Substitutions in a minibinder against the L-fucose operon activator

The binder covered a surface of the Escherichia coli L-fucose operon activator where a helix lay beside the exposed edge of a beta sheet. The edge strand offered backbone groups for hydrogen bonding, the helix offered a hydrophobic patch bordered by charged residues, and the target's C-terminal segment flanked the strand on its other side.

Target sequence: MGALNISTVKNQDSGDPFHIRLKSHYAHKADIAREALAWIEEGMVIALDASSTCWYLARQLPDINIQVFTNSHPICHELGKRERIQLISSGGTLERKYGCYVNPSLISQLKSLEIDLFIFSCEGIDSSGALWDSNAINADYKSMLLKRAAQSLLLIDKSKFNRSGEARIGHLDEVTHIISDERQVATSLVTA

Starting sequence of the 64-residue minibinder: MRREDRRALIRELIRLRASLPPSNPIIIISTLSGEVELFVDGELREYTIEEAIEALREARRRAQ

This is the structural model for those sequences.
């Protein structure tokens, strides 16, 4: 039955595993992540999603006095090497395909945090400004964080414009800042 | 523009944006062009970083 996912039966969870996403458009993701460093200063509490773009950000983070909340297993591994960064893992059950943890207590965890900035990526932004993910697990996490963080920063490479996905995260109106490798991002976002 | 000068200007934009209402404007930065786009109420306006800083300062003054 394993062959059914690649031939005739559509998989409701159409997302690529984390290790595949990591290799896709990686130079662009690294550049976008490097630009995002300007948003991060000593004393901040930031949240990161489990995107490969945020992994490239985590790899580039200096070891400074910040708190980082994340549901990402690979980001927890990367930041565990730092001494000054206070890593706060969501914990819970590891969803191996996406490299993220699922914790039923997530809402309670977020109520105890004053998150200054949520940094995330998505699988698509459609022409109406809706933000999409390939699966509900990641979409639900991002939707919750967008509602609780003081500001949000969307990291998006040009391959994601004019695309939808399996699960809706929210809308572009919930986003404070965008970094992209697209020359004229608003042109790509607007429906005439 | 030097990378450190650019980063300082971006940080000023971020501080100014934090003093404004959450919904407006959206600050967009392109790694290719180095310019800033402010996306306000479905309209795009392109700025240099310095112009964007001044635009946000004016917006803050009007909100007072």
């Amino acid at each position: 039955m394993g062959a059914l996912n690649i031939s005739t039966v559509k998989n409701q969870d159409s997302g690529d595993p984390f290790h595949i996403r990591l290799k896709s458009h990686y130079a662009h993701k690294a550049d976008i992540a490097r630009e995002a460093l300007a948003w991060i200063e000593e004393g901040m509490v930031i949240a990161l999603d489990a995107s490969s773009t945020c992994w490239y950000l985590a790899r580039q983070l200096p070891d400074i006095n910040i708190q980082v909340f994340t549901n990402s297993h690979p980001i927890c591994h990367e930041l565990g090497k730092r001494e000054r960064i206070q890593l706060i893992s969501s914990g819970g059950t590891l969803e191996r395909k996406y490299g993220c943890y699922v914790n039923p207590s997530l809402i309670s965890q977020l109520k105890s945090l004053e998150i200054d900035l949520f940094i995330f990526s998505c699988e698509g932004i459609d022409s109406s400004g809706a933000l999409w993910d390939s699966n509900a697990i990641n979409a639900d996490y991002k939707s919750m964080l967008l509602k609780r963080a003081a500001q949000s920063l969307l990291l998006i490479d040009k391959s994601k414009f004019n695309r939808s996905g399996e699960a809706r995260i929210g809308h572009l109106d919930e986003v404070t800042h965008i970094i992209s490798d697209e020359r004229q991002v608003a042109t790509s976002l607007v429906t005439a | 523009m030097r990378r450190e000068d650019r980063r300082a200007l971006i940080r000023e934009l971020i501080r100014l944006r934090a003093s404004l209402p959450p919904s407006n404007p959206i600050i967009i930065i392109s790694t290719l062009s180095g310019e800033v786009e402010l996306f306000v109420d479905g309209e795009l306006r392109e700025y240099t970083i310095e112009e964007a800083i001044e635009a946000l300062r004016e917006a803050r003054r009007r909100a007072q």

Every structure and outcome described here reflects how a computational model saw the interface, and none was measured in a laboratory.

At the start, the binder's first strand extended the target's sheet, with binder Ile27, Ile29 and Thr31 making backbone hydrogen bonds along target Thr176, Ile178 and Ser180. The binder's first helix laid Ile10 and Ile14 on the patch formed by target Ala38 and Trp39, while its Arg6 and Arg11 formed salt bridges with target Glu35 and Glu41, respectively. A script chose the substitutions, and each step was compared with the baseline, meaning the best design up to that point.

Step 1 made the substitution Glu37Pro in the binder's second strand, and the predicted effect was negative. The glutamate had rested against target Gln184 and hydrogen-bonded to the backbone of target Val185. With proline, the binder could not be placed reliably, so there were no new contacts to interpret. Proline lacks an amide hydrogen and restricts the backbone, and it may have disturbed the strand as well as removing those contacts. The baseline stayed as it was.

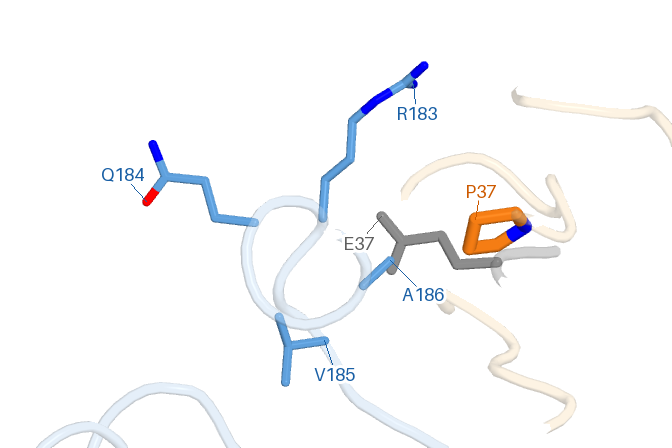
Glu37Pro is shown with the old side chain in gray, the new one in orange, and target Arg183, Gln184, Val185 and Ala186 in blue. Only one of the repeated predictions is pictured each time, with dashes for its possible hydrogen bonds; some don't hold up in repeat predictions, and the text doesn't count them.

Step 2, Ala18Gln in the first helix, was predicted to be tolerated, with no gain, and was not kept. Alanine had only grazed target Gln151, and glutamine made similarly faint contact with target Ala150 and Gln151. The pose did move: binder Ile28 took over the backbone bond to target Thr176 from binder Ile27, which now lay against target Leu172 and Ile178. Gains and losses apparently balanced.

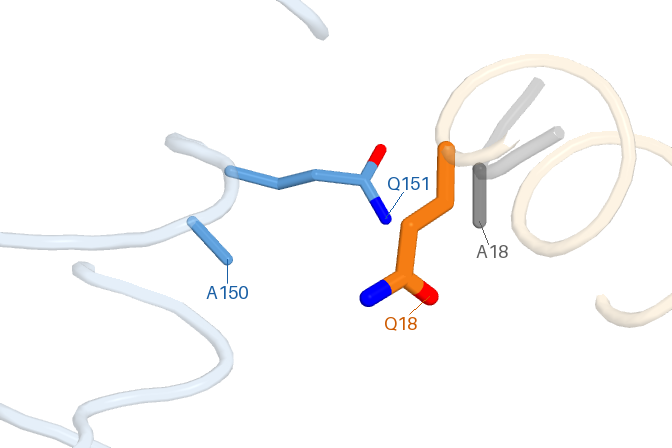
Ala18Gln is shown beside target Ala150 and Gln151.

Step 3 placed Leu32Arg in the loop after the first strand, and predicted binding was about the same. Both side chains lay against target Asp181. Arginine added a hydrogen bond to target His28 but also brought its positive charge near target Lys158, which may have cancelled the benefit. Leucine stayed.

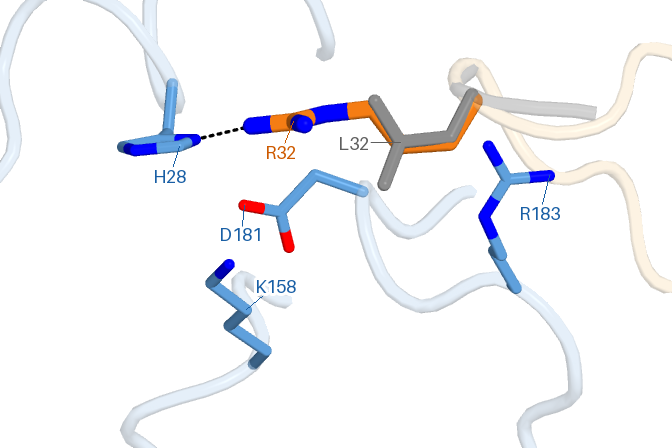
Leu32Arg is shown among target His28, Lys158, Asp181 and Arg183.

Step 4 introduced Arg17Gly in the first helix, giving a design expected to be a weaker binder. The arginine had reached across to target Thr176 and His177, and without it the model found no dependable pose. Glycine removed the side chain and is also unfavorable in helices, so lost packing or a less stable helix could have been responsible. The substitution was dropped.

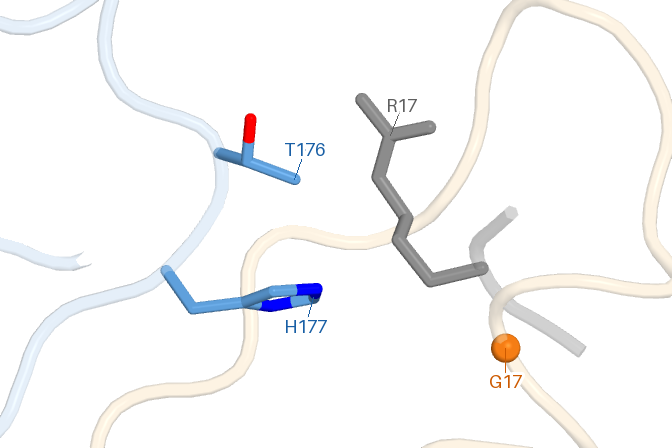
Arg17Gly is shown with target Thr176 and His177.

Step 5, Asn24Pro in the loop before the first strand, was predicted to be advantageous. Neither residue kept a steady contact with the target, but the pose changed, and the strand pairing slid by one residue. Binder Ile28 now bonded to the backbone of target Thr176 and Ile178, and binder Ser30 to that of target Ile178 and Ser180. Binder Ile27 left target His177 for target Leu172 and Ile178.

Side chains alternate between the faces of a strand, so a slide of this kind gives each one new neighbors. A similar movement had brought no gain in step 2, however, so the contacts alone did not explain the result. Proline may have helped by stiffening the loop. The design with Pro24 became the baseline.

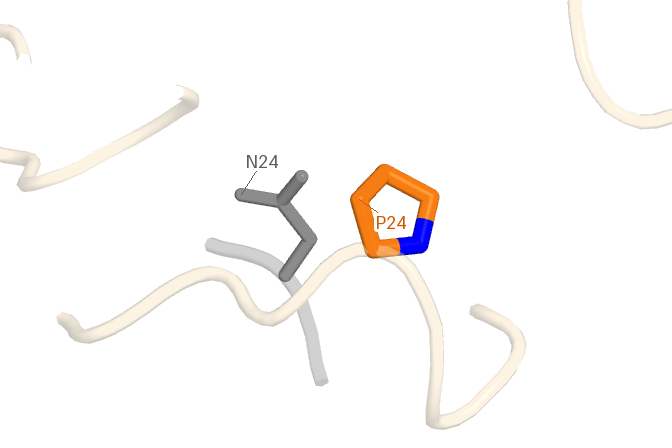
Asn24Pro is shown with the old binder laid onto the new pose, and no target residue is near enough to be drawn.

Step 6 tried Ser30Arg in the first strand, which was inferior by the score and was discarded. Serine had lain against target Trp39 and hydrogen-bonded to target Glu35. Arginine kept the tryptophan contact and the backbone pairing, and formed a salt bridge with that glutamate. The cost of fitting a long, charged side chain beside the aromatic ring plausibly outweighed the new pairing of charges.

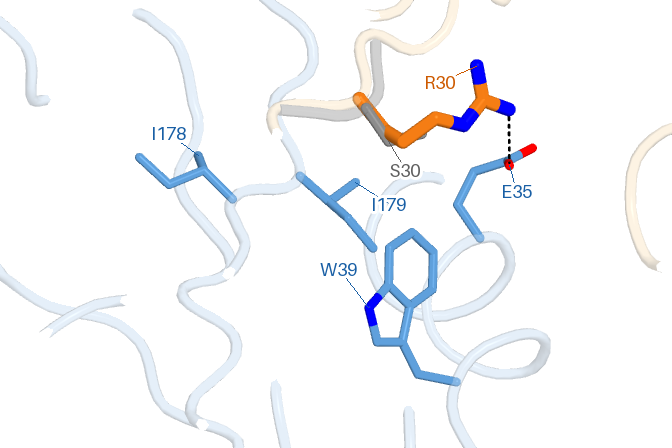
Ser30Arg is shown with target Glu35, Trp39, Ile178 and Ile179.

Step 7 tried Ser30Val at the same position, and the predicted effect was positive. Valine gave up the hydrogen bond to target Glu35 while keeping the contact with target Trp39 and the backbone pairing. Elsewhere, binder Arg11 gained a hydrogen bond to the backbone of target Ala38, and binder Leu44 met target Val185. Valine is compact, hydrophobic and well suited to strands, and its advantage over serine and arginine suggested that nonpolar packing mattered more here than a polar link to the glutamate. Val30 joined Pro24 in the baseline.

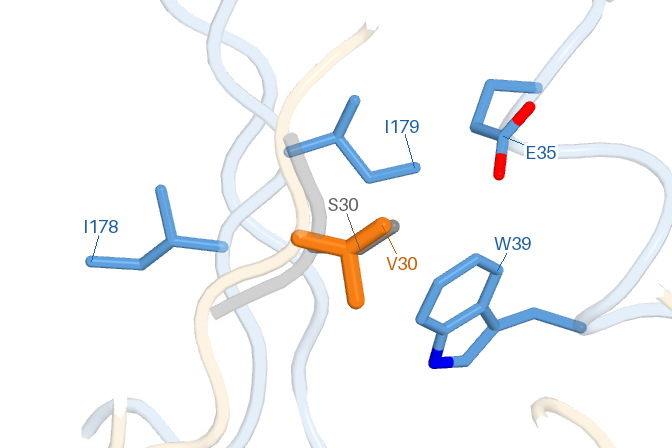
Ser30Val is shown with target Glu35, Trp39, Ile178 and Ile179.

In step 8, Ile28Thr in the first strand made predicted binding weaker. Threonine preserved the backbone bonds to target Thr176 and Ile178, still touched target His177, and even added a hydrogen bond to that histidine. Binder Leu44 lost its contact with target Val185. Since both side chains branch at the beta carbon and suit a strand, the likelier difference was the larger nonpolar surface that isoleucine offered to the histidine ring. Isoleucine was retained.

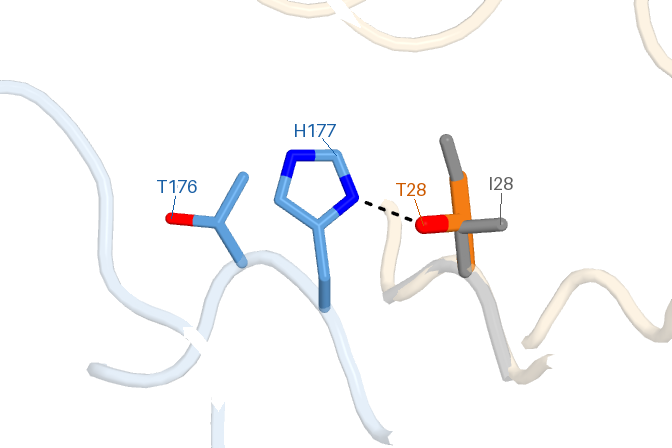
Ile28Thr is shown against target Thr176 and His177.

Step 9 combined Ile27Lys and Thr31Tyr, at opposite ends of the first strand, and the pair was superior by the score. Binder Ile27 had lain against target Leu172 and Ile178. Lysine kept the latter contact, reached target Leu189, and hydrogen-bonded to the backbone of target Leu172 and Val175. This suited its chemistry, since a lysine can lay its hydrocarbon stem on nonpolar residues while its amino group donates to carbonyl oxygens. Binder Thr31 had touched target Glu182 and Arg183, and the broader tyrosine covered these along with target Ser180 and Val185.

The first helix also engaged more of the target: binder Arg3 met target Arg34, and binder Arg7 and Arg11 reached target Leu37. Among the losses were the contact of binder Arg17 with target His177 and the backbone bond from binder Ile28 to target Thr176. Neither substitution was tried alone, so the credit belonged to the pair, and both entered the baseline.

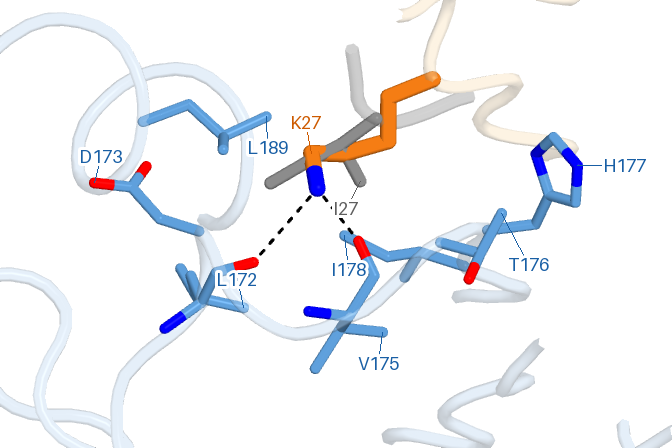
Ile27Lys is shown with target residues including Leu172, Val175, Ile178 and Leu189.

Step 10 applied Ile28Thr to this new baseline, where it was predicted to be severely damaging. Threonine still touched target His177 and restored the backbone bond to target Thr176, but the hydrogen bond from the binder's backbone to the histidine disappeared. Although binder Arg17 and Lys27 picked up some contacts, Lys27 came off target Ile178, binder Ile14 came off target Ala38, and binder Arg11 lost its salt bridge with target Glu41. The spread of these changes suggested that binder Ile28 helped to seat both strand and helix. The baseline was unchanged.

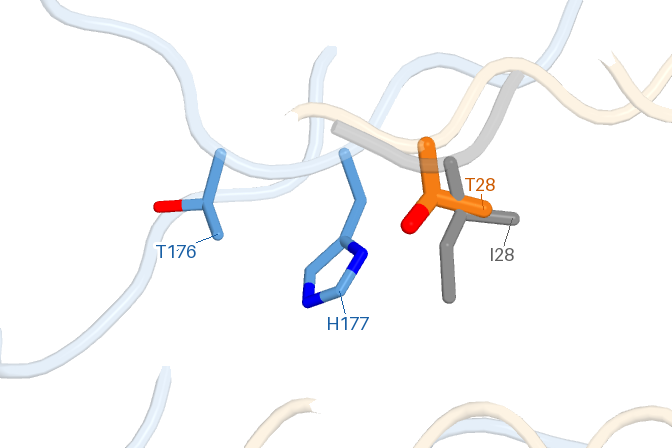
Ile28Thr is shown next to target Thr176 and His177.

Step 11 paired Arg6Met in the first helix with Ile28Val, and the result was expected to be a much weaker binder. Binder Arg6 had formed a salt bridge with target Glu35, whereas methionine made no lasting contact, and binder Arg3 paired with the glutamate instead. Valine, like threonine, stayed against target His177 but exchanged the hydrogen bond to it for a backbone bond to target Thr176. The binder's helix also lost contacts with target Arg34, Leu37 and Ala38. This step alone could not divide the loss between the substitutions, and neither was kept.

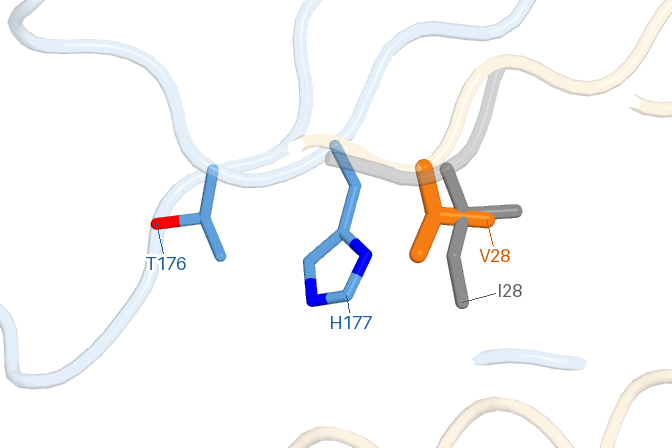
Ile28Val is shown with target Thr176 and His177.

Step 12, Arg3Glu near the start of the first helix, had an essentially neutral predicted effect. The arginine had lain against target Arg34, placing like charges together, and glutamate turned that contact into a salt bridge. The charge reversal looked favorable, but charges at the rim of an interface are often screened by water, which may be why it made so little difference. It was not carried forward.

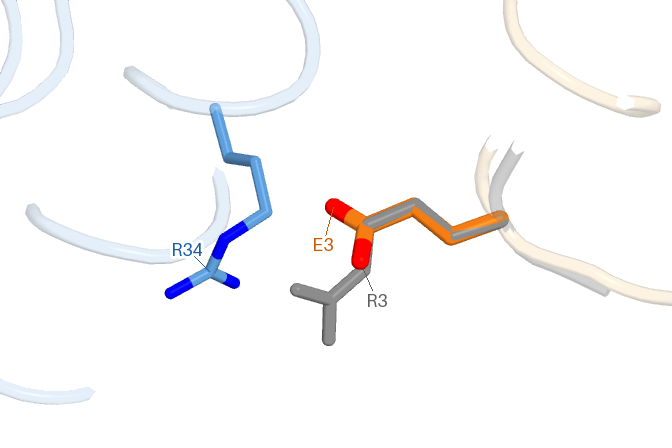
Arg3Glu is shown facing target Arg34.

Step 13 joined Arg7Met in the first helix to Ile28Thr, and the design was far inferior by the score. Methionine touched target Leu37 and Ala38, as arginine had. Threonine repeated its pattern from step 10, again accompanied by the loss of contacts between binder Ile14 and target Ala38 and between binder Lys27 and target Ile178. Because Ile28Thr alone had caused a large drop on this baseline, it was probably sufficient to explain this one. Both substitutions were rejected.

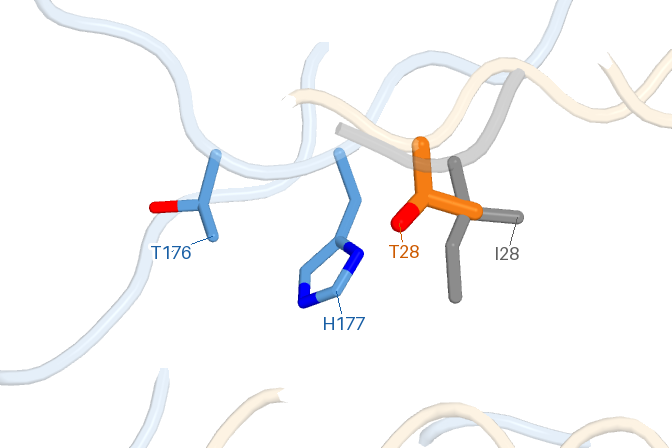
Ile28Thr is shown alongside target Thr176 and His177.

Step 14 made Arg7Met alone, and it was predicted to be tolerated, leaving the baseline in place. Contact with target Leu37 and Ala38 persisted, suggesting that the nonpolar length of either side chain could serve. Binder Arg11 lost its contact and salt bridge with target Glu41 at no evident cost. The result supported threonine as the source of the loss in step 13.

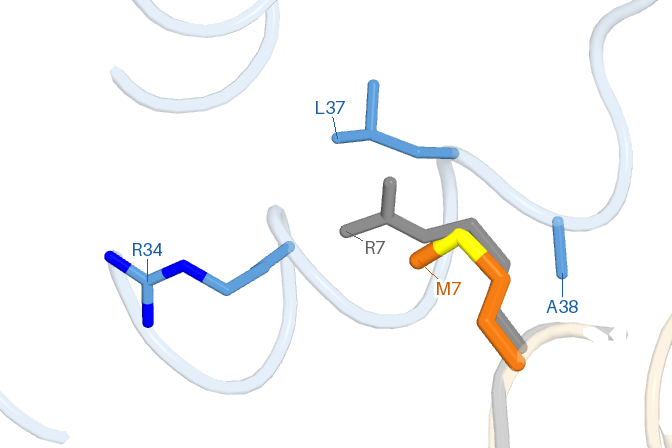
Arg7Met is shown with target Arg34, Leu37 and Ala38.

With Ser23Gly in step 15, predicted binding was practically unchanged. This position lay in the loop before the first strand, and neither residue consistently touched the target. Binder Arg17 regained contact with target His177, while the salt bridge between binder Arg11 and target Glu41 again lapsed. Serine remained.

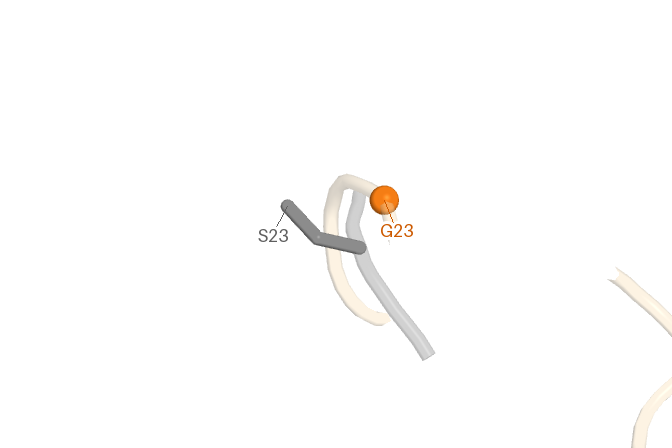
Ser23Gly is shown with no target residue close enough to be drawn.

Step 16 combined Arg3Glu with Glu50Asp and was about level with the baseline by the score. Binder Glu3 again formed a salt bridge with target Arg34. Position 50, in the binder's second helix, had no steady partner on the target with either acidic side chain. The outcome agreed with step 12, and neither substitution was adopted.

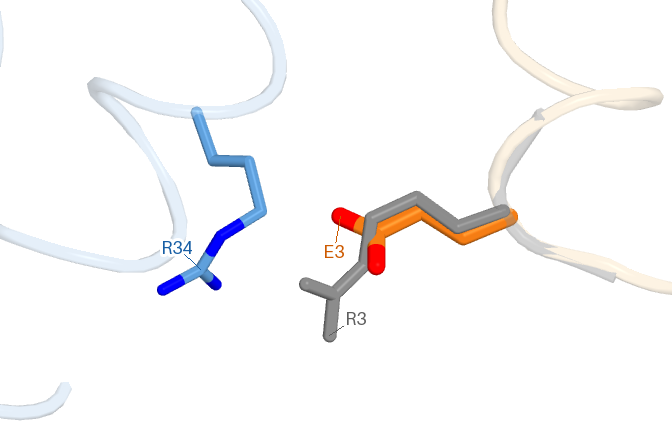
Arg3Glu is shown beside target Arg34.

Step 17, Arg11Val in the first helix, was predicted to be tolerated but offered no advantage. The arginine had hydrogen-bonded to the backbone of target Leu37, Ala38 and Ile40 and formed a salt bridge with target Glu41. Valine kept only the packing against target Ala38. Those polar contacts may have gained little over what the same groups could make with water, so a well-connected residue was not necessarily an essential one. The baseline kept its arginine.

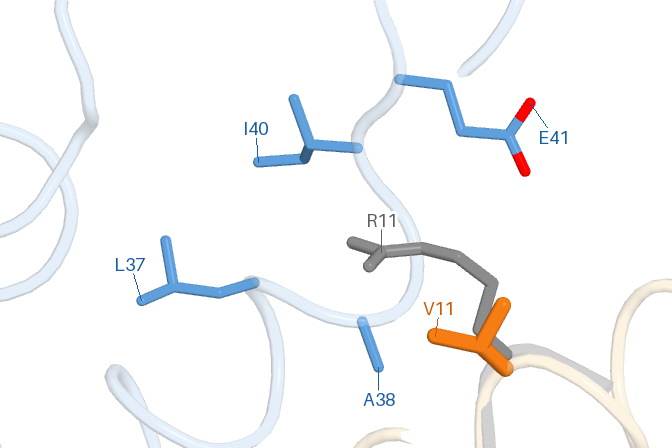
Arg11Val is shown with target Leu37, Ala38, Ile40 and Glu41.

Step 18 made Ile28Val alone, and the predicted effect was negative. Valine again touched target His177 and bonded to the backbone of target Thr176 and Ile178. Binder Arg17 and Val30 gained contacts with target His177 and Glu35, respectively, but binder Arg3 and Arg7 lost theirs with target Arg34 and Leu37. Valine is only one carbon smaller than isoleucine, so size seemed to matter here as well as hydrophobicity. The drop was smaller than in step 11, suggesting that Arg6Met had added to the damage there. Isoleucine stayed.

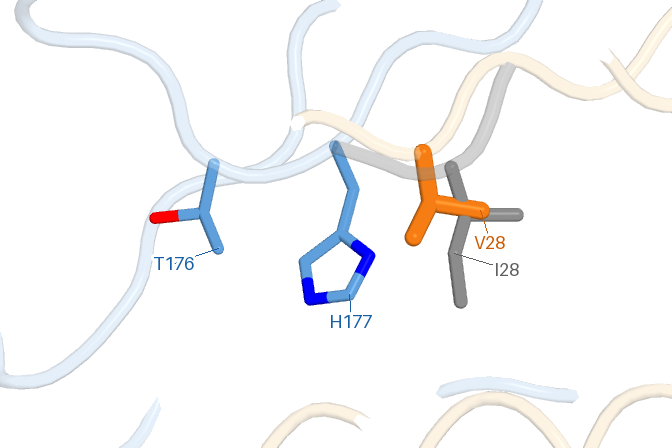
Ile28Val is shown against target Thr176 and His177.

The best design overall was the one from step 9, carrying Asn24Pro, Ile27Lys, Ser30Val and Thr31Tyr. It was far superior to the starting design by the score, and its interface was predicted with confidence.

Final sequence: MRREDRRALIRELIRLRASLPPSPPIKIIVYLSGEVELFVDGELREYTIEEAIEALREARRRAQ

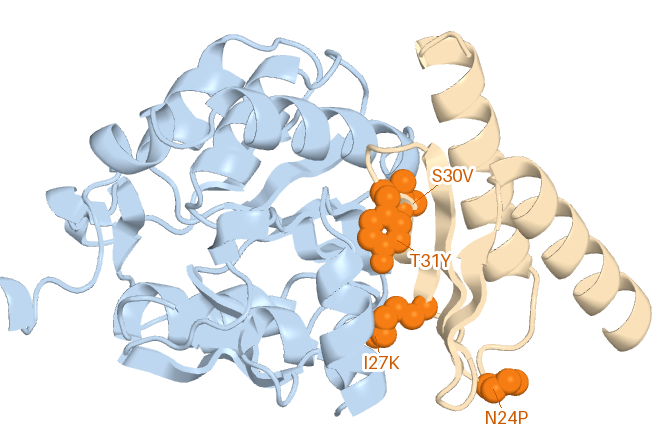
The whole final complex is shown with the target in pale blue, the binder in pale orange, and the side chains that differ from the start as orange spheres.

Taken together, the predictions favored a binder that extended the target's sheet, pairing the backbone of binder positions 28, 30 and 32 with target Ile178 and Ser180. On that strand they favored isoleucine at 28 against target His177 and a compact hydrophobic valine at 30 against target Trp39. Lysine at 27 and tyrosine at 31 were favored as a pair, the first reaching the target's backbone at Leu172 and Val175 and the second covering the region around target Arg183. Proline at 24 helped without steadily touching the target.

On the binder's helix, Ile10 and Ile14 covered target Ala38 and Trp39, although neither was varied. Binder Arg17 and probably Arg6 were worth keeping, whereas positions 3, 7 and 11 accepted the replacements tried. The predictions argued against a smaller or more polar residue at binder position 28, a long charged one at 30, glycine at 17 and proline at 37. Overall they favored well-fitted nonpolar side chains in the middle of the paired strand over additional salt bridges.